Swapping side chains in a minibinder against a Streptomyces STAS domain-containing protein

Target sequence: MLHVTDRAGDHVTATLPEDVDLDTTPGLRALGDRMIDEGCRHLTLDASRVAVLDSTGITALIAWYQRLVALDGSLTVTGLSEHLSALLVRLGLHGVITEPDAPVTDPAGGV

Starting binder, 84 residues: SLKEYQEETQRLFLQIASYRDQLLFLKQKHPGEPPSEEMKEIFEKLEETAKEWARIKRKIGGEDDEDAKYVENIPKQFKNYVFN

Predicted starting complex, target first:
Amino acid sequence: MLHVTDRAGDHVTATLPEDVDLDTTPGLRALGDRMIDEGCRHLTLDASRVAVLDSTGITALIAWYQRLVALDGSLTVTGLSEHLSALLVRLGLHGVITEPDAPVTDPAGGV
Amino acid sequence: SLKEYQEETQRLFLQIASYRDQLLFLKQKHPGEPPSEEMKEIFEKLEETAKEWARIKRKIGGEDDEDAKYVENIPKQFKNYVFN
Repeated sequence: MLHVTDRAGDHVTATLPEDVDLDTTPGLRALGDRMIDEGCRHLTLDASRVAVLDSTGITALIAWYQRLVALDGSLTVTGLSEHLSALLVRLGLHGVITEPDAPVTDPAGGV
Repeated sequence: SLKEYQEETQRLFLQIASYRDQLLFLKQKHPGEPPSEEMKEIFEKLEETAKEWARIKRKIGGEDDEDAKYVENIPKQFKNYVFN
């Protein structure tokens, strides 16, 4: 279950459950999509409890990201384990589904 | 440049996710029906996009890049779910 921990204007903070996969994603999508329908534009997802994030879960995160960007908003995912964060970076999702914790350095290999 | 390759792989992976979501939606809407022409067209685009992602990734990581192998095979692993 997606648990809302803070709501201030068009900003919402919520906690992802331990499992974000085929079984849980339909309910998570419904709640997240409803928050955006109701005016959420800046969604922060606390992923510190997430142990399982499969391709179905990743697709849900991307769907929210794309929808929020289209509405001139943002998606921020925080607290991902090192393993899951590295996976998302390898898939090209840095800056889409990454934890902001330090100033961004130059991209690897630069121009 | 590497930055241009990384930006393109991000764009392509977001597109892959979009095609997968479209196919899942169509499959759930029409369970048990044979694949529509729309589903076949989207699946072809998914295949093309996954191949292009892998091609670019191999320019960065070499011919044996494991992420390129993984992404290139997404359509095959997904095909049985969508069409069976």

The site is largely helical. The target offers a hydrophobic patch around Ile62, Leu91 and Leu93, along with polar Ser55, Thr56 and Thr59 and charged Arg29 and Arg90. The binder meets it mainly through helix 1, with support from helices 2 and 3. All structures and outcomes here are computed predictions, and real binding may differ. Each trial is compared with the parent, the best design up to that point.

1. Q: Does leucine in place of the binder's Ala17 improve recognition of the target? A: No, predicted recognition worsens. Ala17, in helix 1, rests against target Ile62, and with leucine the binder has no reliable placement. The larger side chain probably lacks room.

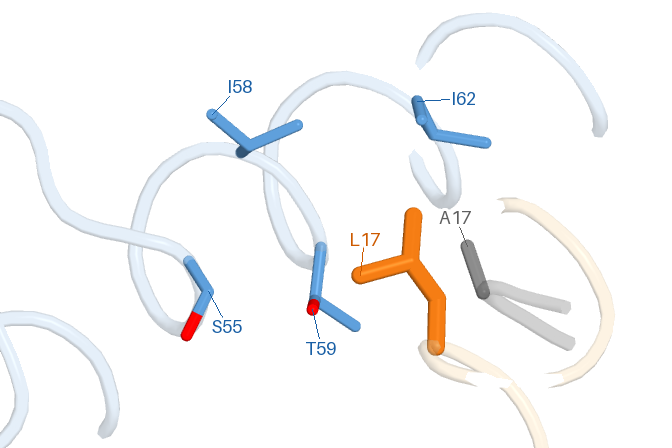
Leucine in place of Ala17 near target Ser55, Ile58, Thr59 and Ile62, with the old side chain gray, the new one orange and target residues blue. Only one of the repeated predictions is pictured each time, with dashes for its possible hydrogen bonds; the text follows the consensus of the predictions, so the two can differ.

2. Q: Are glycine in place of Gln6 and proline in place of Ala17 likely to hurt the interaction? A: Yes, they are predicted to hurt it. Gln6 has no steady target contact to lose, but the whole binding arrangement becomes uncertain. Either swap could destabilize helix 1.

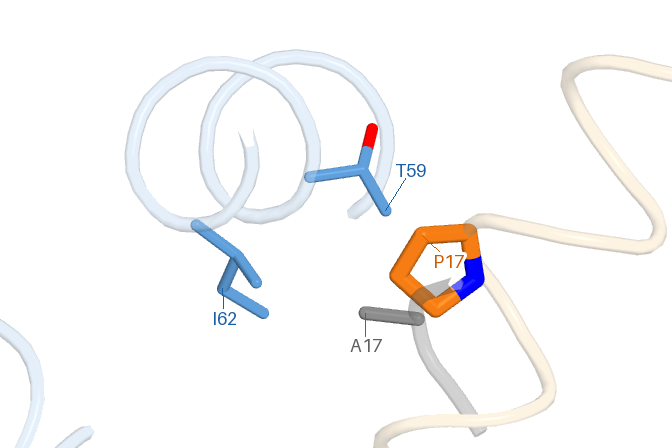
Proline in place of Ala17, beside target Thr59 and Ile62.

3. Q: Which direction does binding move with tyrosine in place of Phe13? A: Nowhere; predicted binding stays about flat, and the parent stands. Either ring reaches from helix 1 to target Ile62, Leu91 and Leu93, so the added hydroxyl seems tolerated.

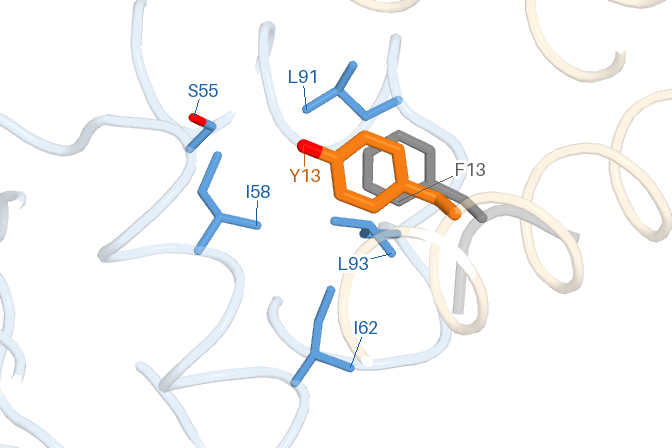
Tyrosine in place of Phe13, with target Ile58, Ile62, Leu91 and Leu93.

4. Q: Does arginine in place of Leu14 improve recognition? A: No, modelled recognition worsens. Leu14 in helix 1 lies against target Ile62, whereas the arginine variant finds no dependable fit. A charge probably suits this greasy surface poorly.

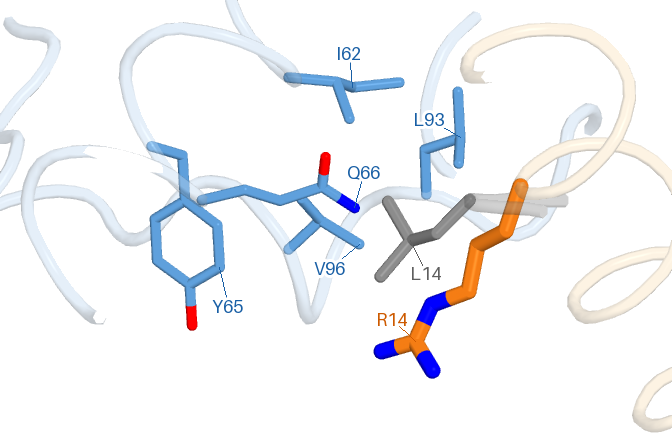
Arginine in place of Leu14, near target Ile62, Tyr65 and Gln66.

5. Q: Would alanine in place of Phe13 and glycine in place of Ser18 hurt the interaction? A: Yes, it is expected to suffer. In the parent, Phe13 covers the hydrophobic patch and Ser18 grazes target Gln66; the variant cannot be placed with confidence. Lost ring packing, a looser helix 1 or both may be responsible.

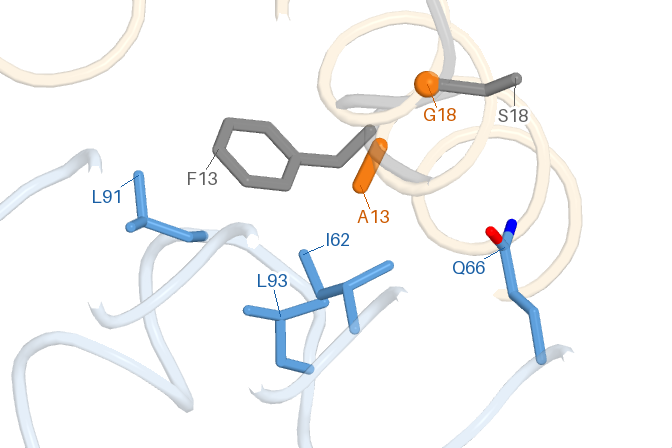
Alanine in place of Phe13 and glycine in place of Ser18, laid onto the parent's pose near target Ile62, Gln66, Leu91 and Leu93.

6. Q: Which way does binding move with valine in place of Thr9? A: Sharply upward in the prediction, and this becomes the parent. Thr9 in helix 1 only brushes target Leu91; valine brushes Gly92 as well. Such light contacts do not explain so large a gain, though trading a hydroxyl for a methyl may favor the helix and suit nearby Leu91.

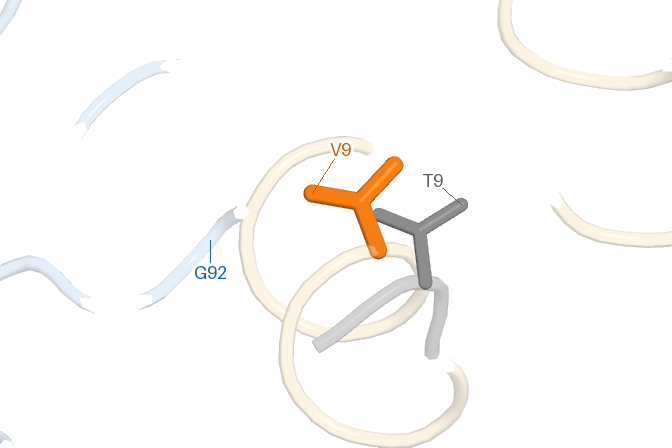
Valine in place of Thr9, beside target Gly92.

7. Q: Do histidine in place of Arg20 and valine in place of Ile60 improve recognition? A: Yes, predicted recognition improves greatly, and both swaps carry forward. Arg20 in helix 1 hydrogen-bonds to target Ser55 and Thr56. Histidine keeps a bond to Ser55 and nestles against Ser55, Thr56 and Thr59. Binder Asp21 also gains contact with target Thr59, while binder Gln10 leaves target Val96. Position 60, in helix 2, makes no steady target contact either way, so the compact ring is the likelier cause, but neither swap is isolated here.

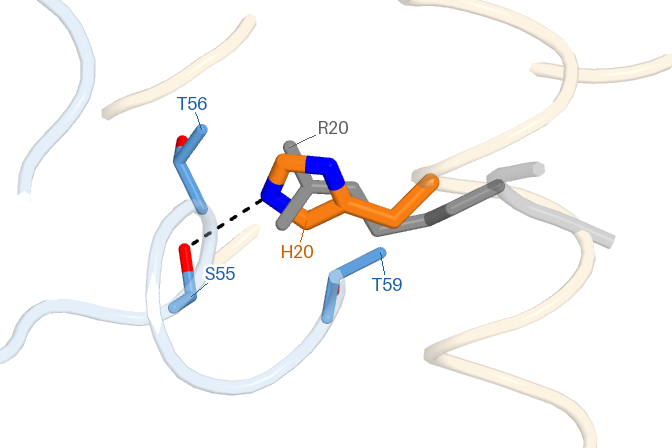
Histidine in place of Arg20, with target Ser55, Thr56 and Thr59.

8. Q: Is phenylalanine in place of Trp53 likely to hurt the interaction? A: No, the modelled interaction stays much the same, and the parent keeps tryptophan. Both rings reach target Leu91 from helix 2, and binder Lys57 gains a hydrogen bond to the backbone of target Arg90. The smaller aromatic appears sufficient.

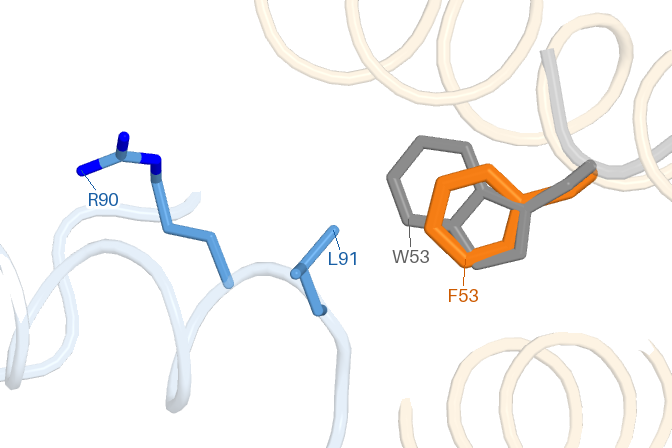
Phenylalanine in place of Trp53, beside target Arg90 and Leu91.

9. Q: Which direction does binding move with lysine in place of Phe13? A: Predicted binding moves steeply downward. In this parent, Phe13 sits among target Ile58, Ile62, Leu91 and Leu93. With lysine no convincing complex emerges, plausibly because the ring's packing is gone and a charge is costly to bury.

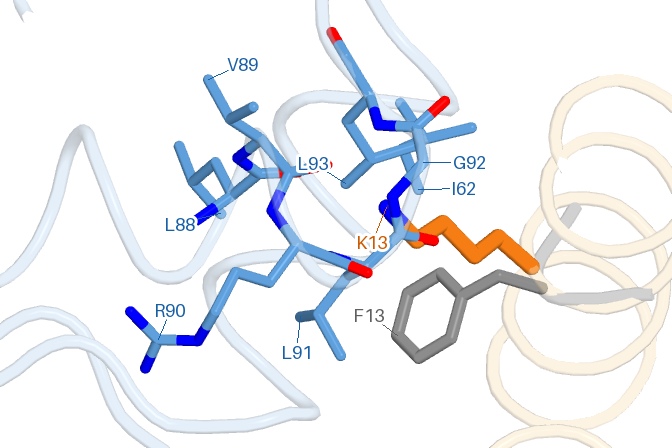
Lysine in place of Phe13, laid onto the parent's pose near target Ile62, Leu91 and Leu93.

10. Q: Does alanine in place of Val71 improve recognition? A: No, computed recognition worsens. The light touch of Val71, in helix 3, on target Leu91 disappears, and binder Phe13 loses target Ile58, although binder Lys57 gains a bond to the target's Arg90 backbone. Valine may brace the residues that do the packing.

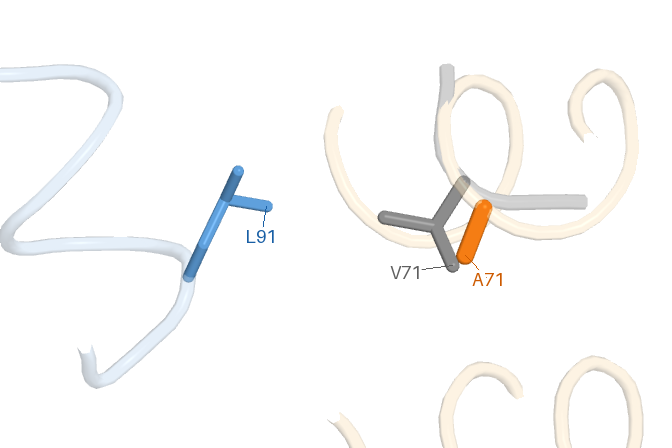
Alanine in place of Val71, near target Leu91.

11. Q: Would histidine in place of Phe13 and asparagine in place of His20 hurt the interaction? A: Yes, it is predicted to weaken. His13 retains target Leu91 and Leu93 but loses Ile58 and Ile62. Asn20 hydrogen-bonds to target Thr59 but gives up Ser55 and Thr56. Binder Gln10 regains target Val96, yet both swapped positions cover less of the site, and either could account for the decline.

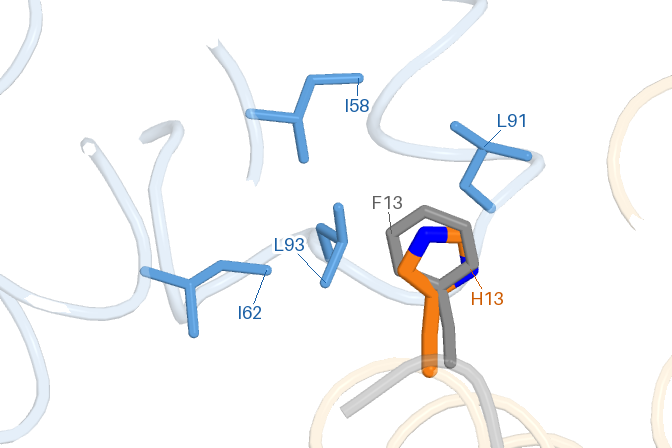
Histidine in place of Phe13, with target Ile58, Ile62, Leu91 and Leu93.

12. Q: Where does binding go with glutamine in place of Asp21 and leucine in place of Trp53? A: Downward, by prediction. Neutral Gln21 in helix 1 touches target Thr59 and Ala63 but forfeits the salt bridge to Arg29, while Leu53 loses target Leu91. Binder His20 shifts its hydrogen bond from target Ser55 to Thr56, and binder Lys57 bonds to the target's Arg90 backbone. The missing charge and the missing ring could each matter.

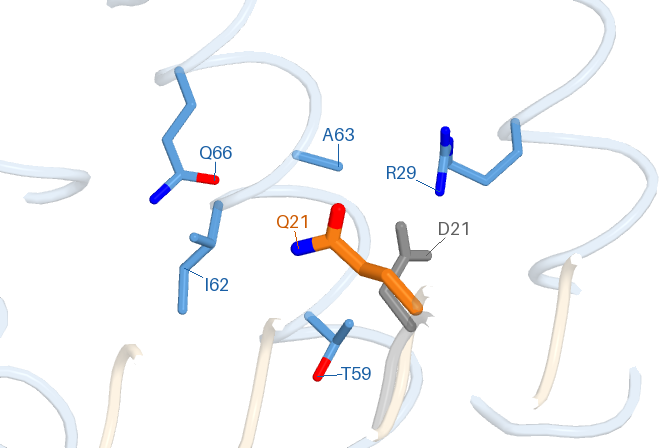
Glutamine in place of Asp21, near target Arg29, Thr59 and Ala63.

13. Q: Does threonine in place of Ala17 improve recognition? A: No; predicted recognition is essentially unaffected, so alanine stays. Threonine keeps contact with target Ile62 and adds Thr59. There seems to be room for a modest side chain, though not for leucine.

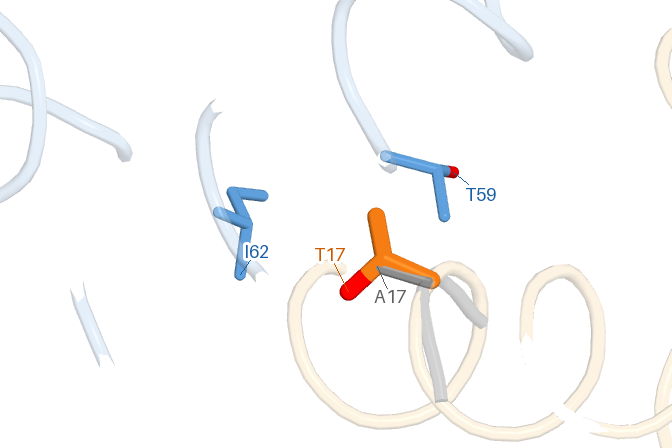
Threonine in place of Ala17, beside target Thr59 and Ile62.

14. Q: Are arginine in place of Gln10 and isoleucine in place of Val60 likely to hurt the interaction? A: No, it is expected to stay about the same, and the parent remains. Arg10 in helix 1 still lies against target Gly92 but lacks glutamine's hydrogen bond to that backbone. Ile60 has no steady target contact. Unless the swaps offset each other, neither that bond nor Val60 seems essential.

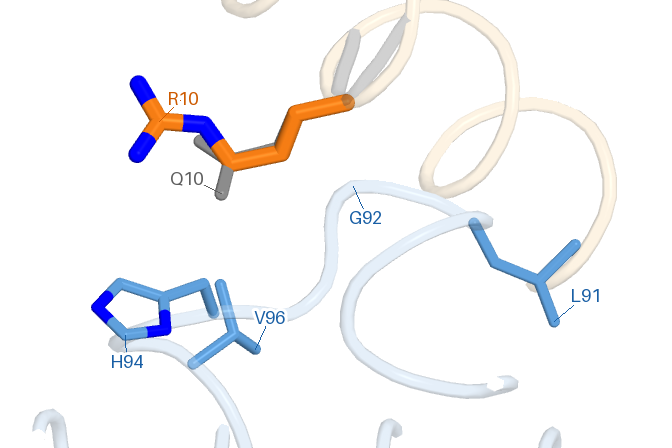
Arginine in place of Gln10, near target Gly92, His94 and Val96.

15. Q: Which direction does binding move with glutamine in place of Tyr70? A: Modelled binding moves downward. Tyr70 in helix 3 presses against target Leu91, whereas glutamine merely skims Leu87. A flexible amide probably cannot replace the ring's broad nonpolar face.

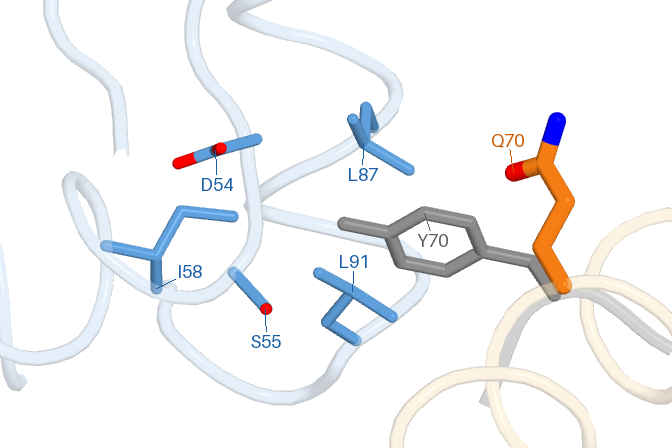
Glutamine in place of Tyr70, with target Ser55, Leu87 and Leu91.

16. Q: Does tyrosine in place of Phe13 improve recognition in the current parent? A: Yes, predicted recognition improves, and the swap is kept. Tyrosine retains target Ile58, Ile62, Leu91 and Leu93, while binder His20 moves its hydrogen bond from target Ser55 to Thr59. The ring's unchanged partners do not explain the gain. The same swap is neutral in trial 3, suggesting that its value depends on the swaps adopted since.

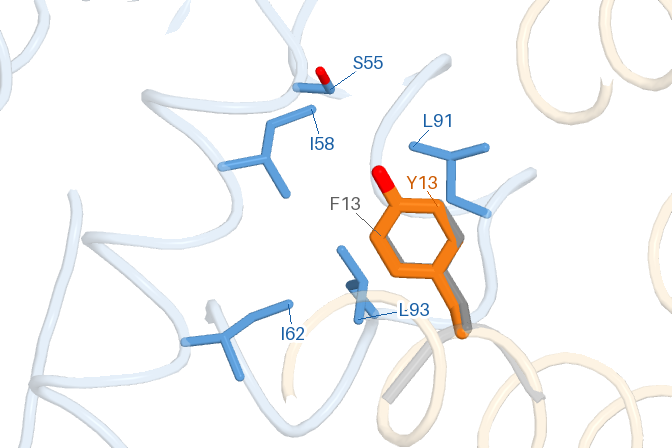
Tyrosine in place of Phe13, with target Ser55, Ile58, Ile62, Leu91 and Leu93.

The best design carries Val9, Tyr13, His20 and Val60. Its modelled interface is confident, and it is predicted to bind far better than the start.

Final sequence: SLKEYQEEVQRLYLQIASYHDQLLFLKQKHPGEPPSEEMKEIFEKLEETAKEWARIKRKVGGEDDEDAKYVENIPKQFKNYVFN

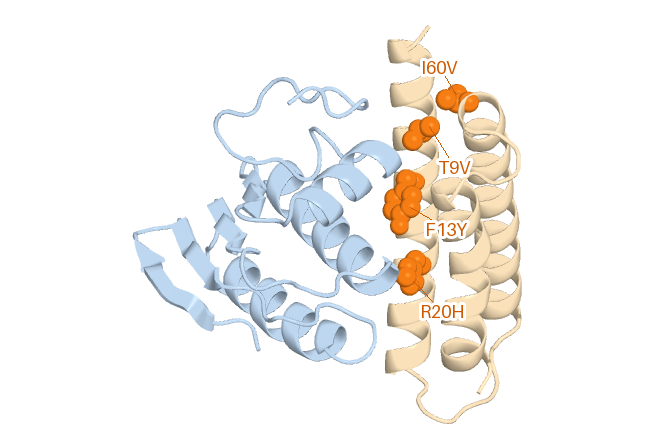
The whole final complex, with the target pale blue, the binder pale orange and side chains that differ from the start as orange spheres.

The predictions favor a binder that covers the target's hydrophobic patch with phenylalanine or tyrosine at position 13, tyrosine leading in the final setting. Around it they favor valine at 9, leucine at 14 and a small residue at 17. Aromatic rings at binder positions 53 and 70 cover target Leu91, with apparent support from valine at 71.

On the polar side, the favored arrangement sets binder His20 against target Ser55, Thr56 and Thr59. It also pairs binder Asp21 and Asp67 with target Arg29 and Arg90, respectively, though neither salt bridge is tested alone. Binder positions 10 and 60 appear more forgiving. The predictions argue against positive charge at 13 or 14, bulk at 17, trimming the side chains at 70 or 71 and, less certainly, proline or glycine within helix 1.